Side-chain swaps in a minibinder against a Streptomyces protein

The target is a putative pterin-4-alpha-carbinolamine dehydratase from an unclassified Streptomyces.

Target sequence: MPSDPLSQKEIEDRLRELPGWAFGDDRIERTYRVGTHRDAGALVAHICAVQDELNHHSELTLGYNTVRLSVNSHDAGDVVTEQDFGLAERVEALAPAHGAS

Starting binder sequence: LEEVKRLLEKAKNGSPEEVEKLAELILEAMREEVHSLTEFYTFAAMLSRIARAKLPPALEREVEEALDRIYEAVKASQ

Here is the predicted structure of the unmutated complex.
Amino acid sequence: MPSDPLSQKEIEDRLRELPGWAFGDDRIERTYRVGTHRDAGALVAHICAVQDELNHHSELTLGYNTVRLSVNSHDAGDVVTEQDFGLAERVEALAPAHGAS
Amino acid sequence: LEEVKRLLEKAKNGSPEEVEKLAELILEAMREEVHSLTEFYTFAAMLSRIARAKLPPALEREVEEALDRIYEAVKASQ
């Protein structure tokens, strides 16, 4: 079942618990900074494994020492839902292992 | 996963000489305890960062080669 769209207020409330994440253009986004390019590649690979486990995927951008995620829910009409925050929370939990900030 | 975690905590604060020994023990524990890609990526990242910080390049490369073999074993078991 697709998740229901979240209101602007609900999104802002949830973002208070996710410093570093931002809402714009009906998406939530964050950029992680890591120590090396190899660390950025490893972080991307880990995020991909989590996204496959959740069956919920983001736009990922691999930079030299950064990884940017941008996500919303296509099955809810390209808006932010609880599934997007579920992914964000999982990525927040895995990020420290990679030294990501 | 308790042995992998315990050994990683010891390695985090270890001298380079201690890390050299602990890295081998961590790799052995990973072979026995890690069975999913998400577990693999967590512990591999932790060990790789410790090895890069504490080990000479040749030993760091040996750690990375061993992690690659563990990755392949975990992937094949999925």

Every structure here is predicted, and every binding outcome is computed from those structures rather than measured.

Are the binder swaps K10->E, T38->D and E64->Q likely to improve, impair or maintain binding? They likely improve it greatly, and all three carry forward. Binder T38 rested against target A49, whereas D38 hydrogen-bonds to target H46 and forms a salt bridge with target R90, despite the like charge of target E53 nearby. Q64 still lies against target R38 but loses the salt bridge, and position 10 has no steady contact either way. The aspartate is a plausible contributor, but this step cannot apportion credit.

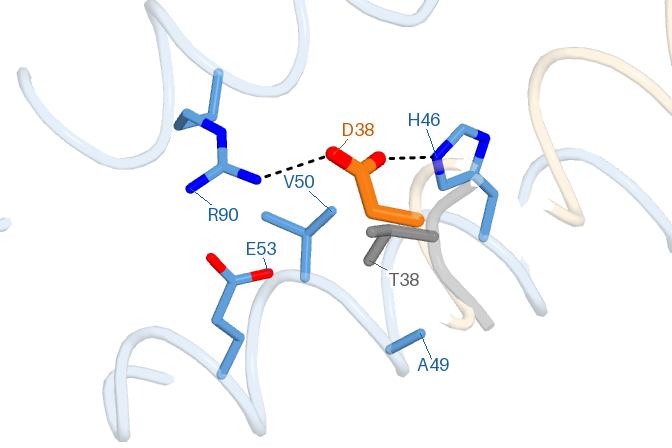
T38->D near target H46, A49, E53 and R90, with the old side chain gray, the new one orange and target residues blue. The close-ups each come from a single predicted structure, whose polar contacts are dashed; a bond that most other predictions lack is treated as absent in the text.

Do Y41->H and A45->Y give better predicted affinity than the best design so far has? No, far poorer, and the binder cannot be placed reliably. Its Y41 covered target A45, H46 and A49, while its own A45 sat against target H98. A smaller, more polar ring may cover that patch poorly, and tyrosine may crowd a space that fits alanine.

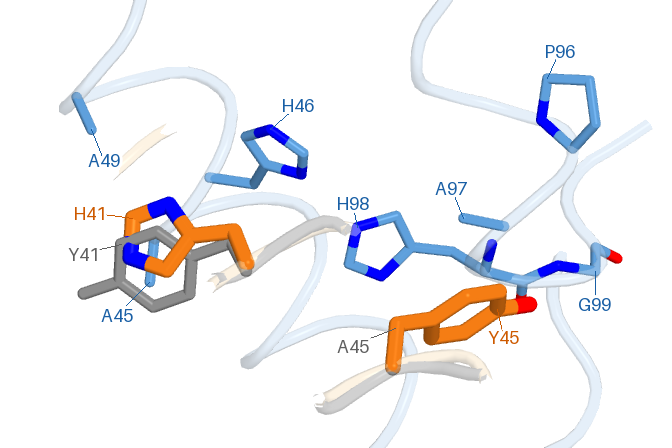
Y41->H and A45->Y laid onto the earlier pose, near target A45, H46, A49 and H98.

Do D38->E and A45->Y make this a better binder? No, a much worse one is predicted, with no dependable placement. Glutamate keeps the charge, but its extra carbon may disturb the bonds to target H46 and R90. The bulky tyrosine could equally be responsible.

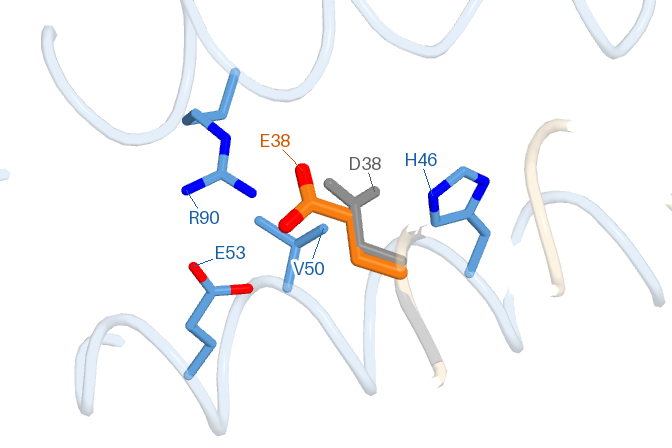
D38->E laid onto the earlier pose, near target H46, E53 and R90.

What is the binding outcome of E60->D? Predicted binding is essentially unchanged, so the swap is not kept. Binder E60, on the fourth helix, had no steady partner, while D60 forms a salt bridge with target R38. A new charge pair does not guarantee a gain.

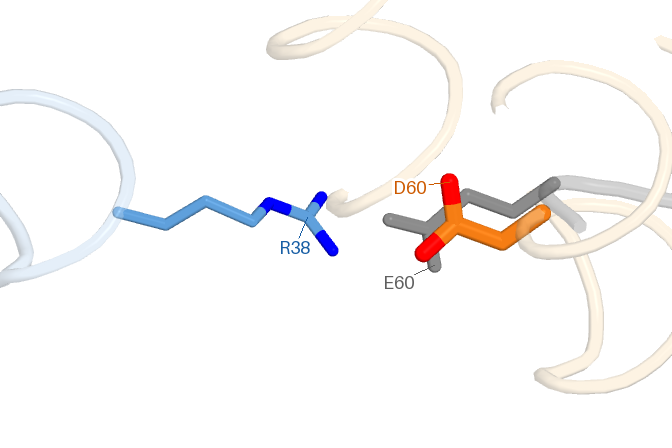
E60->D beside target R38.

Are D38->V and T42->F likely to improve, impair or maintain binding? They likely impair it severely, leaving the binder's placement uncertain. Valine cannot reproduce aspartate's polar bonds to target H46 and R90. Binder T42 only grazed target H46 and A97, and there may be no room for a ring.

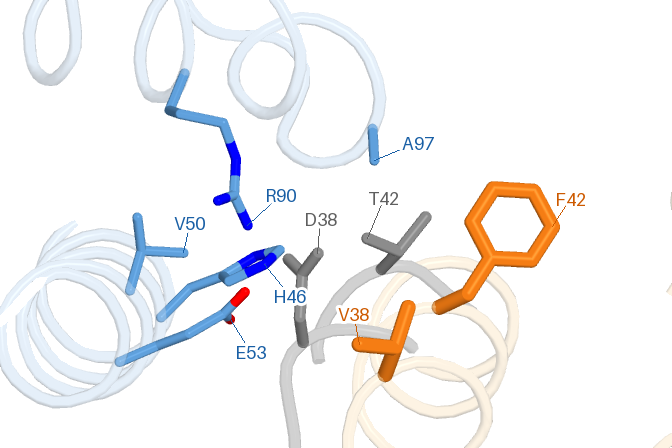
D38->V and T42->F laid onto the earlier pose, near target H46, R90 and A97.

Do D38->E, A45->L and R52->L give better predicted affinity? No, far poorer, and no credible complex emerges. Together they lengthen the acid facing target H46, add bulk against target H98 and remove the charge that paired with target D39. Any of these could matter.

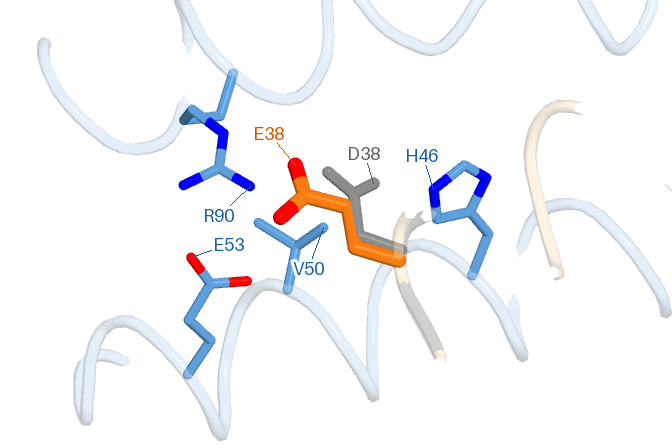
D38->E laid onto the earlier pose, near target H46, V50 and R90.

Do Y41->H and A45->K make this a better binder? No, it is predicted to be much worse, and its position on the target is unclear. Lysine puts a long, charged chain where a methyl group met target H98. Because H41 again accompanies a larger residue at binder position 45, their effects remain entangled.

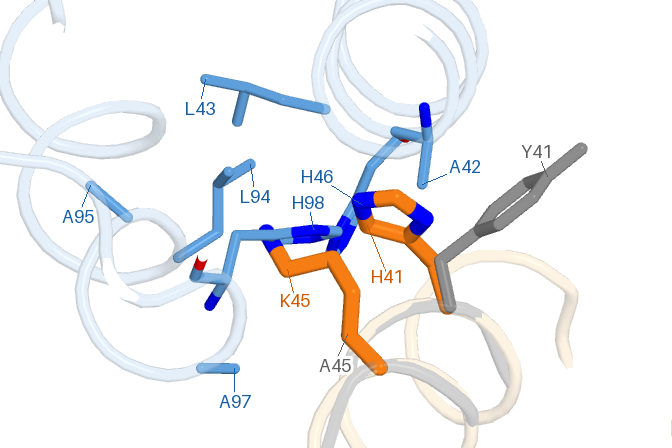
Y41->H and A45->K laid onto the earlier pose, near target A42, H46 and H98.

What is the binding outcome of R52->H with E60->D? Predicted binding improves, and the pair joins the best design so far. Binder position 52 gives up its salt bridge with target D39 and only brushes target T36 and R38. Meanwhile D60 pairs with target R38, and binder S48 gains hydrogen bonds to that arginine, including one involving backbone. Since D60 alone changed little, replacing the binder's arginine may help the target's settle into this network.

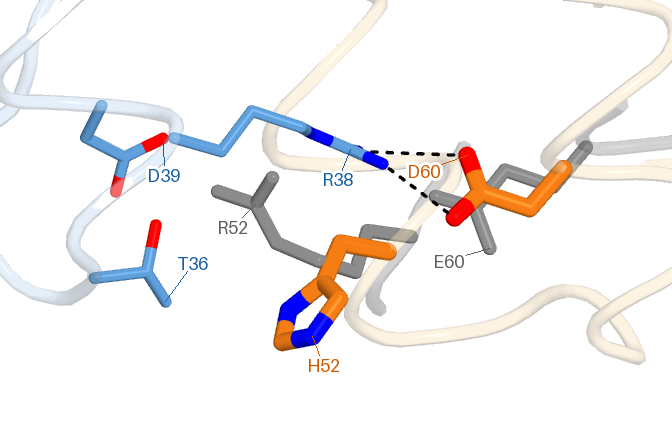
R52->H and E60->D near target T36, R38 and D39.

Is D60->E likely to improve, impair or maintain binding? It likely impairs it greatly. The longer acid loses the salt bridge with target R38, and binder S48 loses its hydrogen bonds there too. H52 therefore appears to help only in partnership with D60.

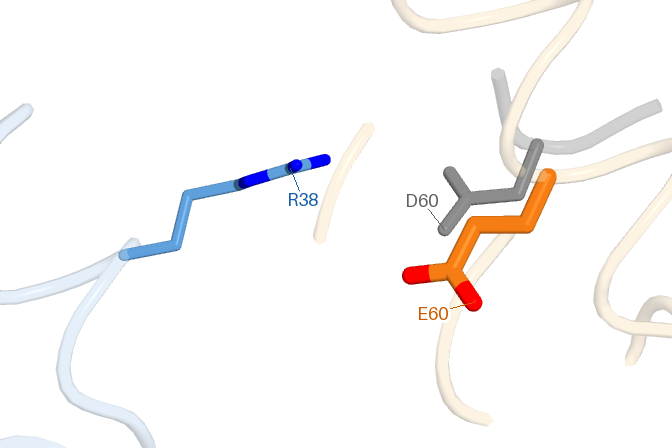
D60->E beside target R38.

Does Y41->F give better predicted affinity than the best design so far has? Yes, better affinity, and F41 carries forward. On the binder's third helix, both rings pack against target A45, H46 and A49, so the contacts alone do not explain the gain. Shedding the hydroxyl probably suits this alanine-rich surface.

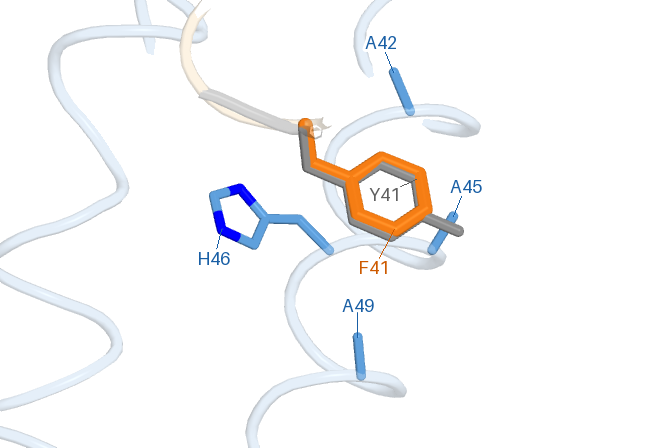
Y41->F against target A42, A45, H46 and A49.

Do L37->Q, D38->E and S48->A make this a better binder? No, a far worse one is predicted, without a trustworthy pose. Binder L37 had only slight contact with target A49, but D38 bonded to target H46, and alanine lacks the hydroxyl S48 offered target R38. Two polar anchors may be disturbed at once.

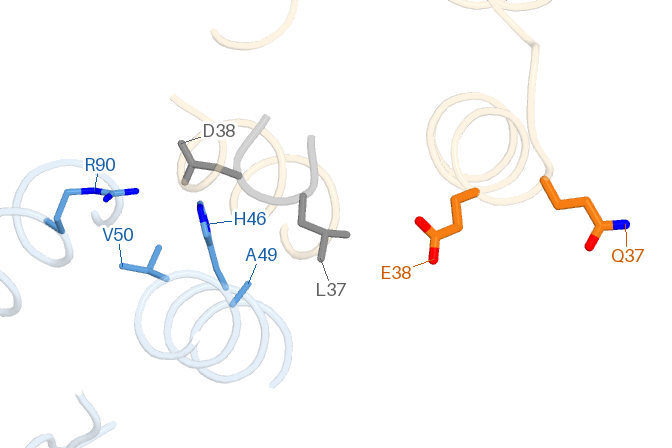
D38->E and L37->Q laid onto the earlier pose, near target H46, A49 and R90.

What is the binding outcome of Q64->E? Predicted binding is impaired. Glutamate keeps the packing against target R38 and adds a salt bridge, and binder H52 gains a hydrogen bond to that arginine. However, S48 loses its backbone hydrogen bond to target R38, and H52 leaves target T36. A second acid may pull the arginine out of a better arrangement.

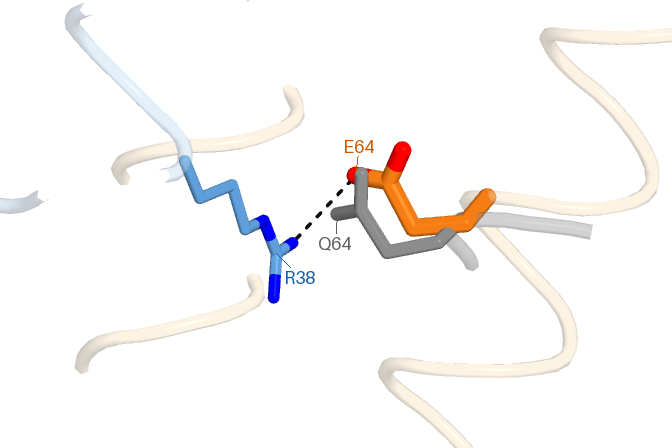
Q64->E beside target R38.

Is M46->P likely to improve, impair or maintain binding? It likely impairs it. Both residues touch target A97, and binder D38 even gains bonds to target H46 and R90, so the contacts offer little explanation. Proline lacks a backbone amide hydrogen and may strain the binder's third helix.

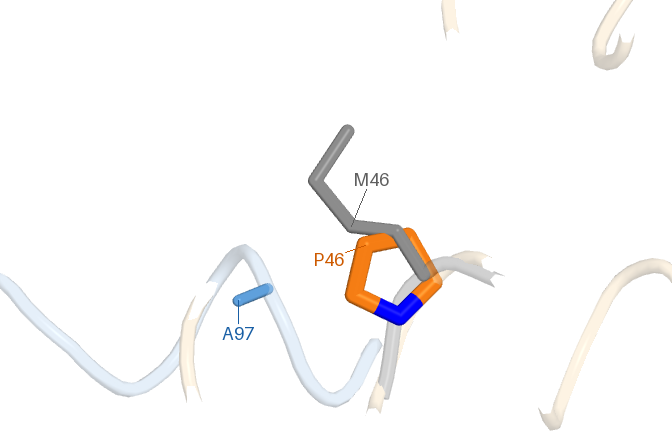
M46->P beside target A97.

Do L37->M, R49->K and D60->Q give better predicted affinity? No, far poorer, with no reliable docking. Binder R49 hydrogen-bonded to the backbone of target A97 and lay along target H98 and G99, which lysine may not reproduce. Glutamine also removes the charge facing target R38. The part played by M37, near target A49, is unknown.

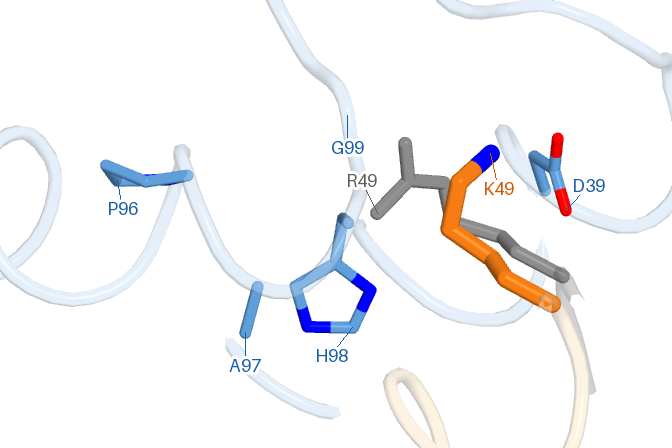
R49->K near target D39, A97, H98 and G99.

Does A45->S make this a better binder? No, it is predicted to be far worse. Serine still packs against target H98 and adds hydrogen bonds to it and to the backbone of target A97, while binder H52 shifts from target T36 to R38. The new bonds may not repay the cost of burying a hydroxyl. Taken with the tyrosine, leucine and lysine variants, this suggests a site for something both small and nonpolar.

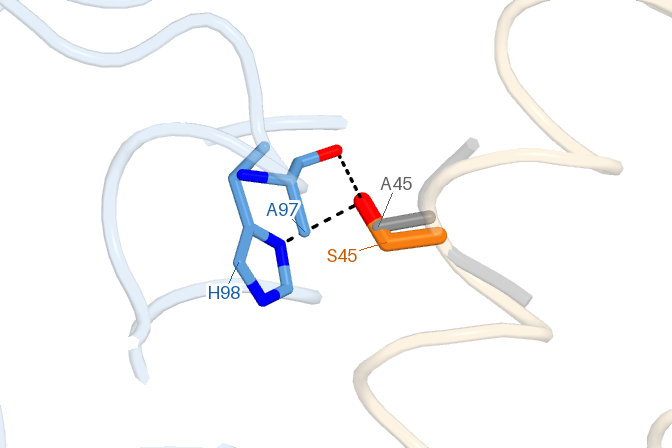
A45->S beside target A97 and H98.

What is the binding outcome of T42->I with Q64->D? Predicted binding is heavily impaired, and the binder finds no convincing placement. Isoleucine adds bulk where threonine skimmed target H46 and A97. Aspartate replaces the glutamine lying against target R38 with a shorter, charged group. Neither swap is tested alone.

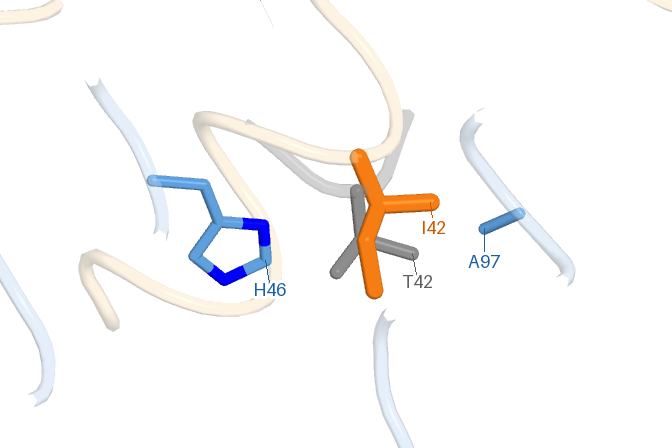
T42->I near target H46 and A97.

Is H52->F likely to improve, impair or maintain binding? It likely impairs it. Binder H52 rests against target T36, and phenylalanine keeps that contact while also pressing on target R38. The larger, nonpolar ring may suit the arginine's polar surroundings less well.

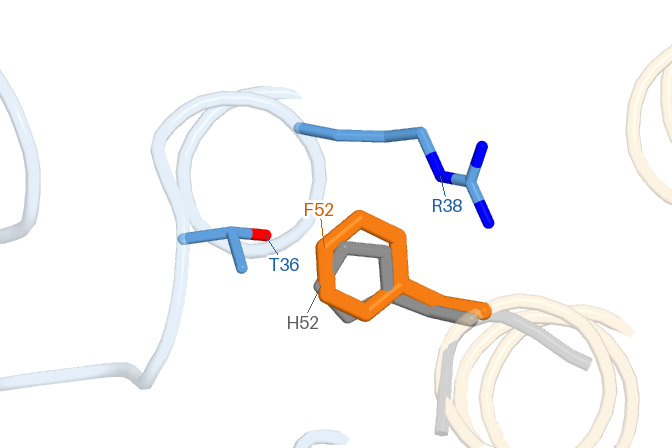
H52->F beside target T36 and R38.

Do T42->H, H52->R and D60->E give better predicted affinity? No, far poorer. Binder H42 packs more fully against target H46 and A97, and R52 regains the salt bridge with target D39. But target R38 loses its contacts with binder positions 48, 60 and 64. That loss is a plausible cause, although H42 may contribute.

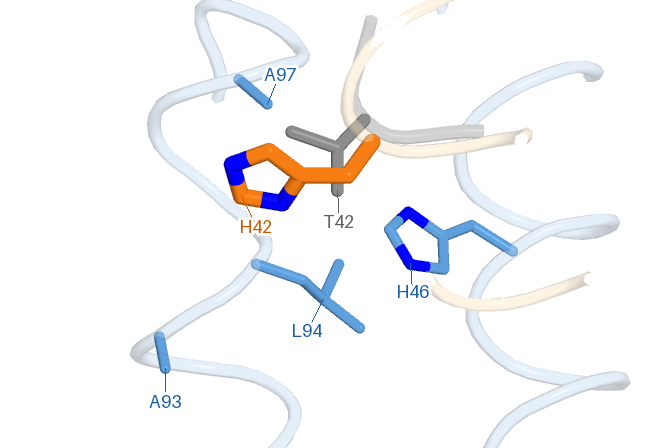
T42->H near target H46, A93, L94 and A97.

The best design overall carries K10->E, T38->D, Y41->F, R52->H, E60->D and E64->Q. It has a confidently modelled interface and far better predicted binding than the starting design.

Final binder sequence: LEEVKRLLEEAKNGSPEEVEKLAELILEAMREEVHSLDEFFTFAAMLSRIAHAKLPPALDREVQEALDRIYEAVKASQ

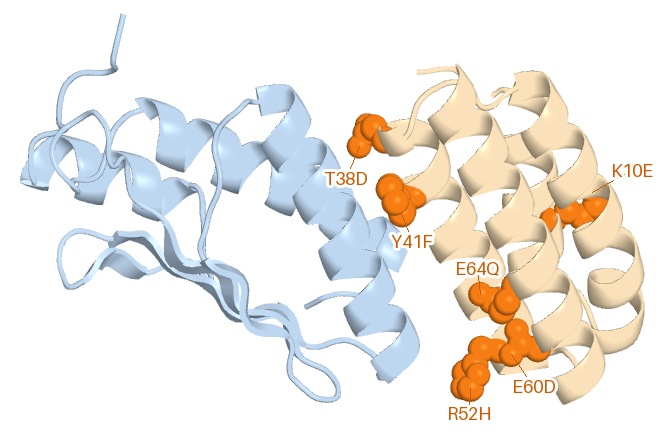
The final complex, with the target pale blue, the binder pale orange and side chains that differ from the start as orange spheres.

Against this target, the predictions favor a binder whose third helix presents phenylalanine at 41 to target A45, H46 and A49, and alanine at 45 to target H98. Around target R38, they favor aspartate at binder position 60 together with histidine at 52, supported by serine at 48 and neutral glutamine at 64. The best design also holds aspartate at 38 for target H46, a modest threonine at 42, methionine at 46 against target A97, and arginine at 49 for the target's A97 backbone, though D38, T42, S48 and R49 are never varied alone.

The predictions argue against a polar or bulky residue at binder position 45, proline at 46, phenylalanine at 52, a longer acid at 60 and an acid at 64. Added hydrogen bonds and salt bridges are not favored for their own sake, especially when they disturb the network around target R38.